The binding site on this antibiotic biosynthesis monooxygenase from a Candidatus Acetothermia bacterium posed a problem of mixed chemistry. Its helices, strands and loops presented nonpolar side chains among both acidic and basic ones, so the binder, an antibody Fv, had to cover hydrophobic surface without burying charges that lacked a partner. All structures and binding outcomes described here were computed predictions, not measurements.

Target sequence: MYIVVSYWESLPGREEEFIKIGRKMGALMRRQPGVTLLETFKSGSKYVTVHGYKDEPTYRTLVQDPKGFFARAAGEHKIDEIARWLSSERGESLAYE

Starting design: VH: QVQLQESGAELVRPGASVKLSCKASGYKIANSDTNWVKQRPGQGLEWIGNIIPYKGKINYNQKFKDKATLTVDKSSNTAYIQLSSPTSEDSAVYYCTRITYLKDYWGQGTTLTVSA VL: DIQLTQSPALMSASPGEKVTMTCSASSSIQDVYWYQQKPRSSPKPWIYLTNALNSGVPARFSGSGSGTSYSLTISSMEAEDAATYYCQQRTSLPWTFGGGTKLELK

Structure prediction before any mutation:
């Protein structure tokens, strides 16, 4: 499993809108083929999204590709007007065996 | 369409303060960070700092803390870098940049020449 | 400050050769960002988040690495790939660039 942890913050006065859009995008994203995990929680002023994919190519296709699902959805909802991406961490899961 | 348009080339005397501009279009500069990068002729790239208007925060690379002052004018959607007491070591191309999850945007660069 | 060391500083390759250049960090970083710069041009964002190609970057380019060791690879050198390549880290302030690798056509 390929795991990504992404950190976001809302712009001042835009938190309610960011949460509403994030819930809609998250619901659609977790239904995409090869998404194994998608959960978001608030930690202090940050929003943390933990998302998992069957493999790294699935993550690259859905999230990093400019024509992929995330880029299209982020553009449609104009995410850059309501929130800021801070950072992401990602890698292959360490198997418990 | 996101664009960063930097001011034209500058030639200044040593010690004469100079202010370079970076006009943003396609987004509100107040809602984003603006980074500044220096490149001396034939040299590599140095991050000067960034300004984050909606947080009221400016981060300087300590090397440039006493040289550079970063500001933003929200009404003109323009970022500025002011260089105090320029010397020949400040002769360089200065870039402004904007970082998003999907893409980095770079201005075309402003060449500053400090006459000997 | 996290220092980035690029190796080699200068290299050449013939058309069709595989090219690999490295970017080593003085402490662990999350990702590296690569730039291509040709003479009289601004740096172009080339690879972001270690391994994601920017729009318009040829598929012969790839990025890899983790921790303190990162690389940019060209599977088959082409004349247009002759340029200087810089790496950057954004994990720790101040953000820093490597010194560059100049790639020349042999």
């Amino acid at each position: 499993m390929y795991i990504v942890v992404s950190y976001w913050e809302s712009l001042p006065g835009r938190e309610e809108e960011f949460i509403k859009i994030g819930r809609k995008m998250g619901a659609l994203m977790r239904r995409q083929p090869g998404v194994t995990l998608l959960e978001t929680f608030k930690s202090g002023s940050k929003y943390v999204t933990v998302h998992g994919y069957k493999d790294e190519p699935t993550y690259r296709t859905l999230v990093q590709d400019p024509k992929g699902f995330f880029a299209r959805a982020a553009g449609e909802h104009k995410i850059d007007e309501i929130a800021r991406w801070l950072s992401s961490e990602r890698g292959e899961s360490l198997a418990y065996e | 369409q996101v664009q960063l348009q930097e001011s034209g080339a500058e030639l200044v005397r040593p010690g004469a303060s100079v202010k370079l501009s970076c006009k943003a279009s396609g987004y509100k500069i107040a809602n984003s960070d603006t980074n500044w990068v220096k490149q001396r002729p034939g040299q590599g790239l140095e991050w000067i700092g960034n300004i984050i208007p909606y947080k009221g925060k400016i981060n300087y690379n300590q090397k440039f803390k006493d040289k550079a002052t970063l500001t933003v004018d929200k009404s003109s959607n323009t970022a500025y870098i002011q260089l105090s007491s320029p010397t020949s070591e400040d002769s360089a191309v200065y870039y402004c940049t904007r970082i998003t999850y999907l893409k980095d945007y770079w201005g075309q660069g402003t060449t500053l020449t400090v006459s000997a | 400050d996290i220092q980035l060391t690029q190796s080699p500083a200068l290299m050449s390759a013939s058309p069709g050769e595989k090219v690999t250049m490295t970017c080593s960090a003085s402490s662990s970083i999350q990702d590296v960002y690569w730039y291509q710069q040709k003479p009289r041009s601004s740096p172009k964002p080339w690879i972001y988040l270690t391994n994601a190609l920017n729009s318009g970057v040829p598929a012969r380019f790839s990025g890899s690495g983790s921790g303190t060791s990162y690389s940019l690879t060209i599977s088959s050198m082409e004349a247009e790939d002759a340029a200087t390549y810089y790496c950057q880290q954004r994990t720790s302030l101040p953000w820093t660039f490597g010194g560059g690798t100049k790639l020349e056509l042999k």

Binder residues carry the prefix H: (heavy chain) or L: (light chain), and target residues carry none. Numbering is sequential along each chain and follows no antibody convention.

The first variant carried H:L102F in CDR-H3 and was predicted to stabilize the complex. The leucine had rested against A71 in a target helix, and the phenylalanine kept that contact while also reaching F70. The larger, flat side chain probably covered more of this nonpolar patch and gave F70 an aromatic partner. The edit was carried forward.

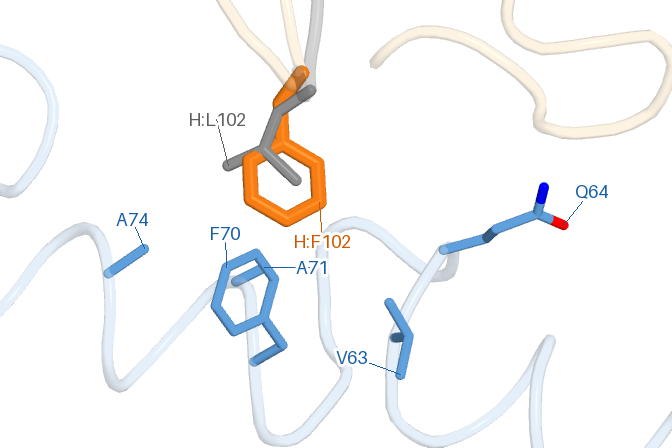
H:L102F beside V63, Q64, F70, A71 and A74, with the old side chain in gray, the new one in orange and target residues in blue. These views use one predicted model apiece and draw its polar contacts as dashes; the text follows the consensus of the predictions, so the two can differ.

With H:D104N, also in CDR-H3, predicted binding improved again. Neither side chain made steady contact with the target, so the effect appeared to be indirect. Nearby, H:T100 gained packing and a hydrogen bond with D80, while H:N31 lost contact with L11, and H:S32 and H:Y54 with R84. Removing a negative charge may have eased the loop's approach to the acidic D80. This variant became the best design so far.

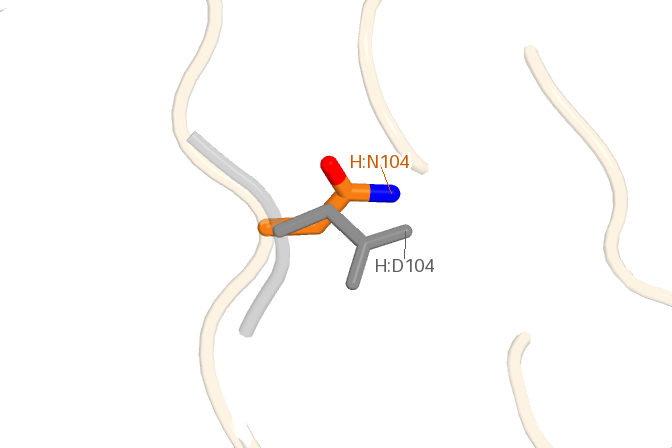
H:D104N, with no target residue close enough to be drawn.

L:Q30N in CDR-L1 left predicted binding essentially unchanged. The glutamine had formed a hydrogen bond with E89 on a target strand, whereas the shorter asparagine only grazed S88, E89 and R90. That bond apparently contributed little, as is common where water can supply an equivalent partner. Glutamine was retained.

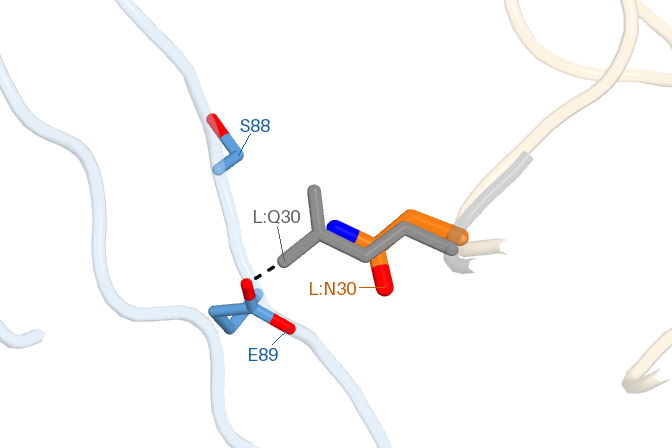
L:Q30N beside target residues S88 and E89.

H:Y101R in CDR-H3 was predicted neither to stabilize nor to destabilize the complex. The tyrosine had lain against F70 and W85. Arginine lay against W8 and W85 and hydrogen-bonded to the V63 backbone, while H:F102 gained A74 and L:L49 lost W85. Its long aliphatic stem and flat guanidinium group may have substituted for a ring among these aromatic residues. The edit was not adopted.

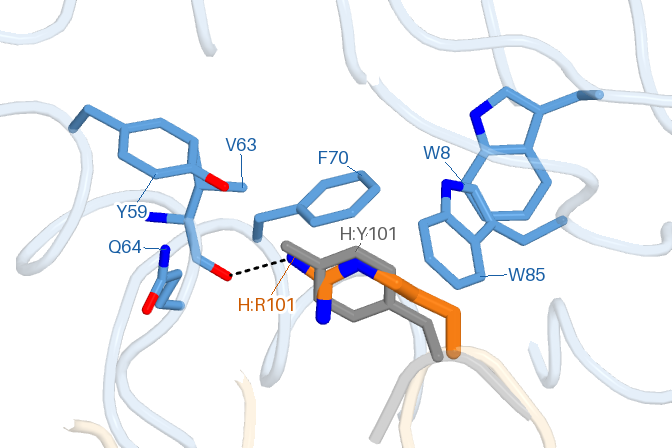
H:Y101R among target residues W8, V63, F70 and W85.

A variant combining H:R98N, H:Y101D, L:Y48M and L:L49I was predicted to destabilize the complex severely and was discarded. Before the edits, H:R98 had only brushed D80, H:Y101 had contacted F70 and W85, and the framework residue L:Y48 had hydrogen-bonded to the Q64 backbone. L:L49 in CDR-L2 had touched Q64 and W85 and made a backbone hydrogen bond to R90. The variant could not be placed reliably on the target, so its new contacts were unknown. A carboxylate in the aromatic surroundings of heavy position 101 was a plausible liability, but no edit could be singled out.

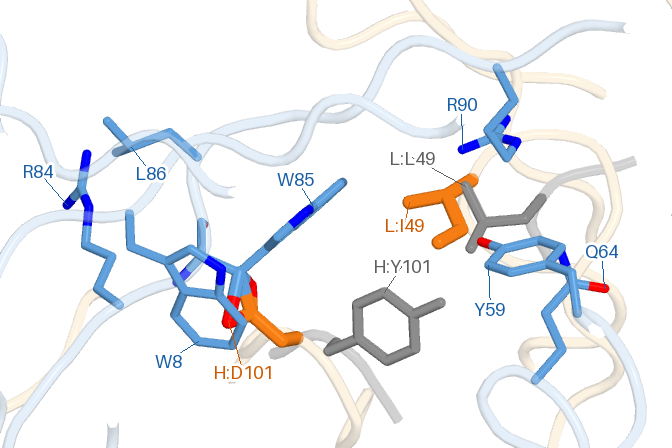
H:Y101D and L:L49I with target residues including W8, Q64, W85 and R90.

Predicted binding was reduced by H:F102W. The phenylalanine had contacted Q64, P66, F70 and A71. Tryptophan covered P66, F70, A71 and A74 and hydrogen-bonded to the backbone of V63 and Q64. Although other contacts also appeared, including a hydrogen bond from H:Y101 to Y59, H:T100 lost its hydrogen bond to D80 and H:Y101 lost F70. The bulkier ring may have made room for itself at its neighbors' expense, and phenylalanine was kept.

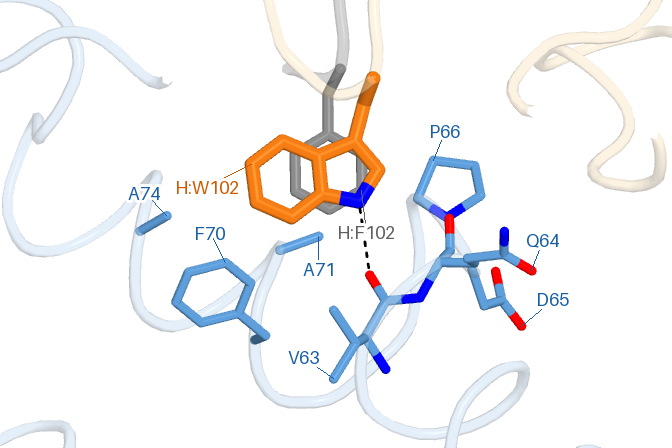
H:F102W beside target residues V63, Q64, P66, F70, A71 and A74.

H:Y54T in CDR-H2 was predicted to destabilize the complex. The tyrosine had hydrogen-bonded to E9 and rested on L11 and P12 in the adjoining target loop. Threonine made only glancing contact with L11, P12 and R84, and the light chain also lost contacts with E89 and W85. Despite its hydroxyl, threonine was probably too short to serve both the acid and the nonpolar loop. Tyrosine stayed in place.

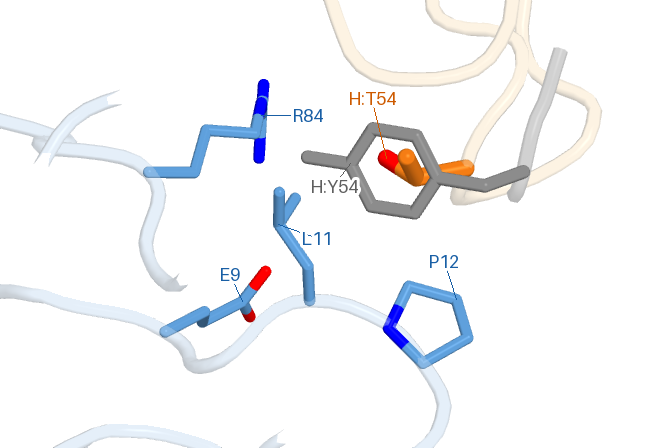
H:Y54T beside target residues E9, L11, P12 and R84.

H:T100W in CDR-H3 made no appreciable difference to predicted binding. Tryptophan gave up the threonine's hydrogen bond to D80, but contacted W8, F70, A74, I79 and D80 and bonded to the A83 backbone. H:R98 and H:K103 formed salt bridges with D80, while H:Y54 lost its hydrogen bond to E9. The gains and losses seemed to cancel, and the edit was not carried forward.

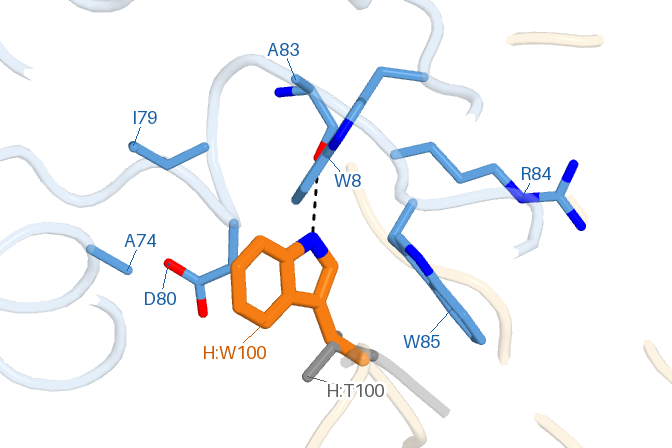
H:T100W among target residues W8, A74, I79, D80 and A83.

After H:N31L in CDR-H1, predicted binding was about the same. The asparagine had skimmed L11 and P12, and leucine settled against P12. This added nonpolar contact was presumably too small or too exposed to matter, and asparagine was retained.

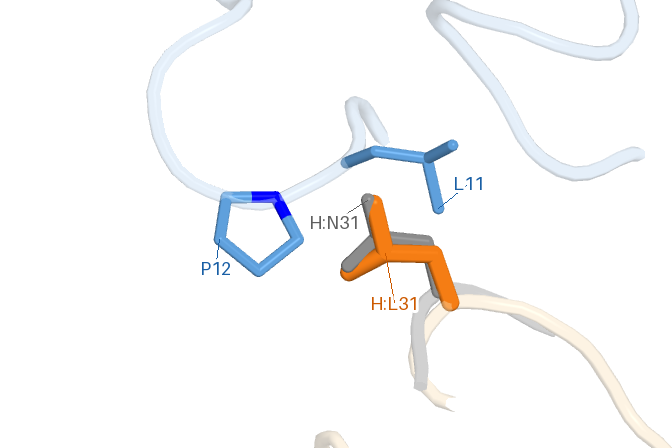
H:N31L beside target residues L11 and P12.

L:Y33Q in CDR-L1 reduced predicted binding and was set aside. The tyrosine had made marginal contact with W85, glutamine made no steady contact, and H:Y101 gained W8. These small changes did not explain the result, although the ring may have supported the neighboring binder loops.

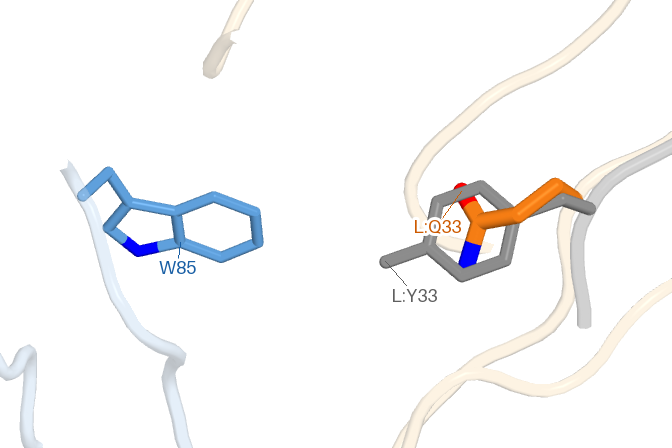
L:Y33Q beside target residue W85.

Together, H:D33E, H:Y101F, L:Q30N and L:L49F were predicted to stabilize the complex. In CDR-H1, H:E33 preserved the aspartate's salt bridge with R84. H:F101 kept the tyrosine's contacts with F70 and W85 and added V63 and Q64, consistent with a largely nonpolar site that had little use for a hydroxyl. L:N30 again gave up the hydrogen bond to E89. L:F49 stayed against Q64, left W85 and made its backbone hydrogen bond to R60 instead of R90. Elsewhere, L:D31 gained a salt bridge with R60 and H:K55 packed against E9, while L:Y48 and L:A52 lost their contacts with Q64. The benefit could not be assigned to any one edit, and all four entered the best design so far.

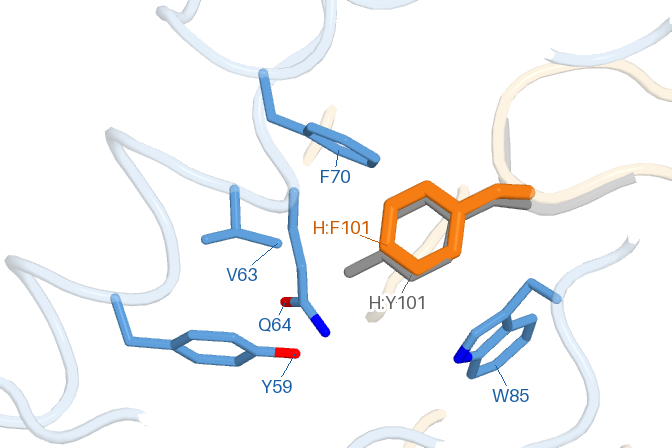
H:Y101F among target residues Y59, V63, Q64, F70 and W85.

When H:Y54R, H:K55Y, H:F102L and L:N30E were combined, predicted binding was greatly reduced. H:R54 formed a salt bridge with E9 and a hydrogen bond to the S10 backbone, but lacked the tyrosine's contacts with L11 and P12. H:Y55 replaced the lysine's salt bridge to E9 with a hydrogen bond and removed a positive charge near R84. H:L102 held F70 and A71 but lost Q64, P66 and A74, and L:E30 remained as loosely engaged as the asparagine. Lost ring packing at heavy positions 54 and 102 would fit the earlier single edits, though the contributions were not separated. None of these edits was kept.

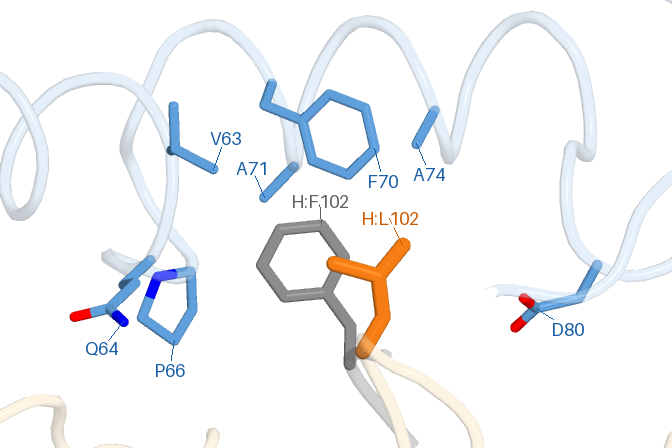
H:F102L with target residues including Q64, P66, F70, A71 and A74.

H:N31R had a neutral effect on predicted binding and was not adopted. Where asparagine had lightly touched L11 and P12, arginine hydrogen-bonded to the P12 backbone but brought its charge close to R14. These effects may have offset each other, or, as the leucine variant also suggested, the position may simply have mattered little.

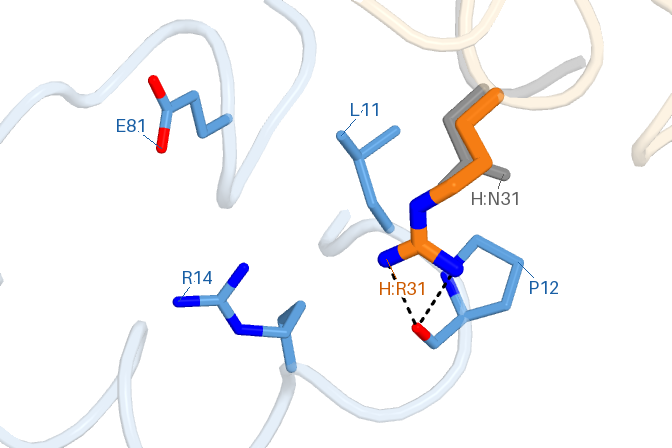
H:N31R beside target residues L11, P12, R14 and E81.

L:N30Y improved predicted binding. The asparagine had sat at the fringe of R60, S88 and R90. Tyrosine lay against E89 and R90 and hydrogen-bonded with R90, using backbone atoms of both residues, while L:D31 gained a hydrogen bond to Q64. The ring probably supplied broad packing along the strand that neither glutamine nor asparagine had offered. The edit was carried forward.

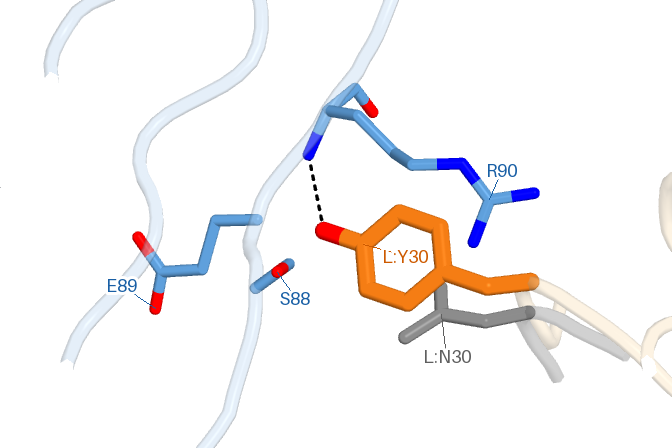
L:N30Y beside target residues S88, E89 and R90.

H:T100A was predicted to destabilize the complex markedly, and threonine was kept. The threonine had both packed against D80 and hydrogen-bonded to it, whereas alanine scarcely reached it. H:N31 also lost P12, H:I52 lost R84, and H:F102 exchanged A74 for P66. Since tryptophan had been tolerated without this hydrogen bond, the likely problem was that alanine removed it and supplied no compensating packing.

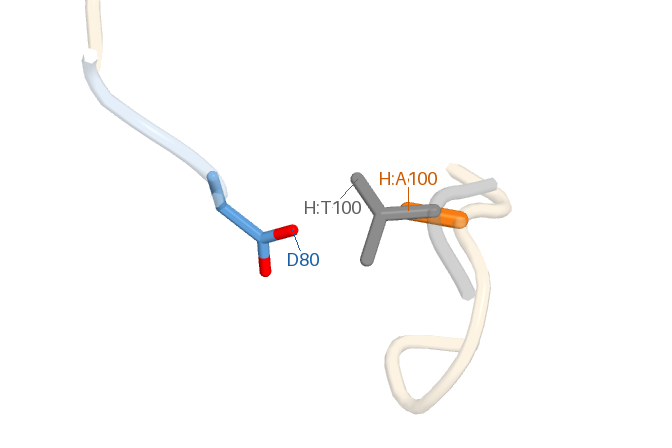
H:T100A beside target residue D80.

The best design overall was the variant that introduced L:N30Y, and its predicted binding was greatly improved over the start, with a confidently modelled interface. It differed from the starting design by H:D33E, H:Y101F, H:L102F, H:D104N, L:Q30Y and L:L49F.

Final design: VH: QVQLQESGAELVRPGASVKLSCKASGYKIANSETNWVKQRPGQGLEWIGNIIPYKGKINYNQKFKDKATLTVDKSSNTAYIQLSSPTSEDSAVYYCTRITFFKNYWGQGTTLTVSA VL: DIQLTQSPALMSASPGEKVTMTCSASSSIYDVYWYQQKPRSSPKPWIYFTNALNSGVPARFSGSGSGTSYSLTISSMEAEDAATYYCQQRTSLPWTFGGGTKLELK

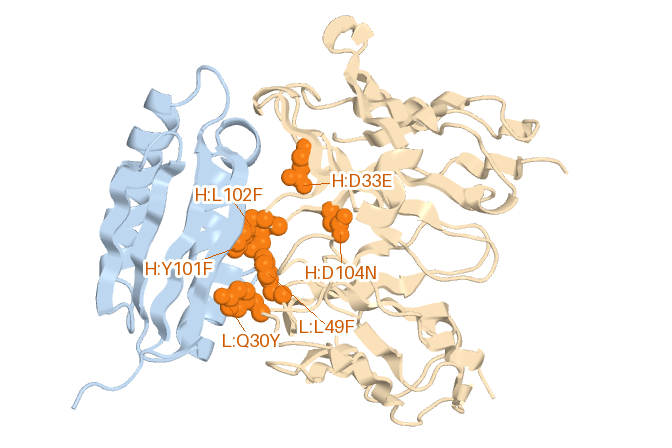
The final complex, with the target in pale blue, the binder in pale orange and side chains that differ from the start as orange spheres.

The predictions favored aromatic CDR-H3 side chains over the nonpolar surface formed by V63, F70, A71, A74 and W85. Phenylalanine was preferred to both leucine and tryptophan at heavy position 102, while position 101 accommodated phenylalanine, tyrosine or arginine. Heavy position 100 needed either a hydrogen bond to D80 or extensive packing in its place, and position 104 favored a neutral amide over an acid. Around this core, the predictions favored tyrosine at heavy position 54, spanning E9, L11 and P12, and at light position 30, along E89 and R90. Complementary charges completed the modelled interface, with H:E33 facing R84, H:K55 facing E9 and L:D31 facing R60 and R90, although none was tested alone. Heavy position 31 was indifferent to the edits tried. The predictions argued against shrinking H:T100, H:Y54 or L:Y33, against enlarging H:F102 and, less certainly, against placing an acid at heavy position 101.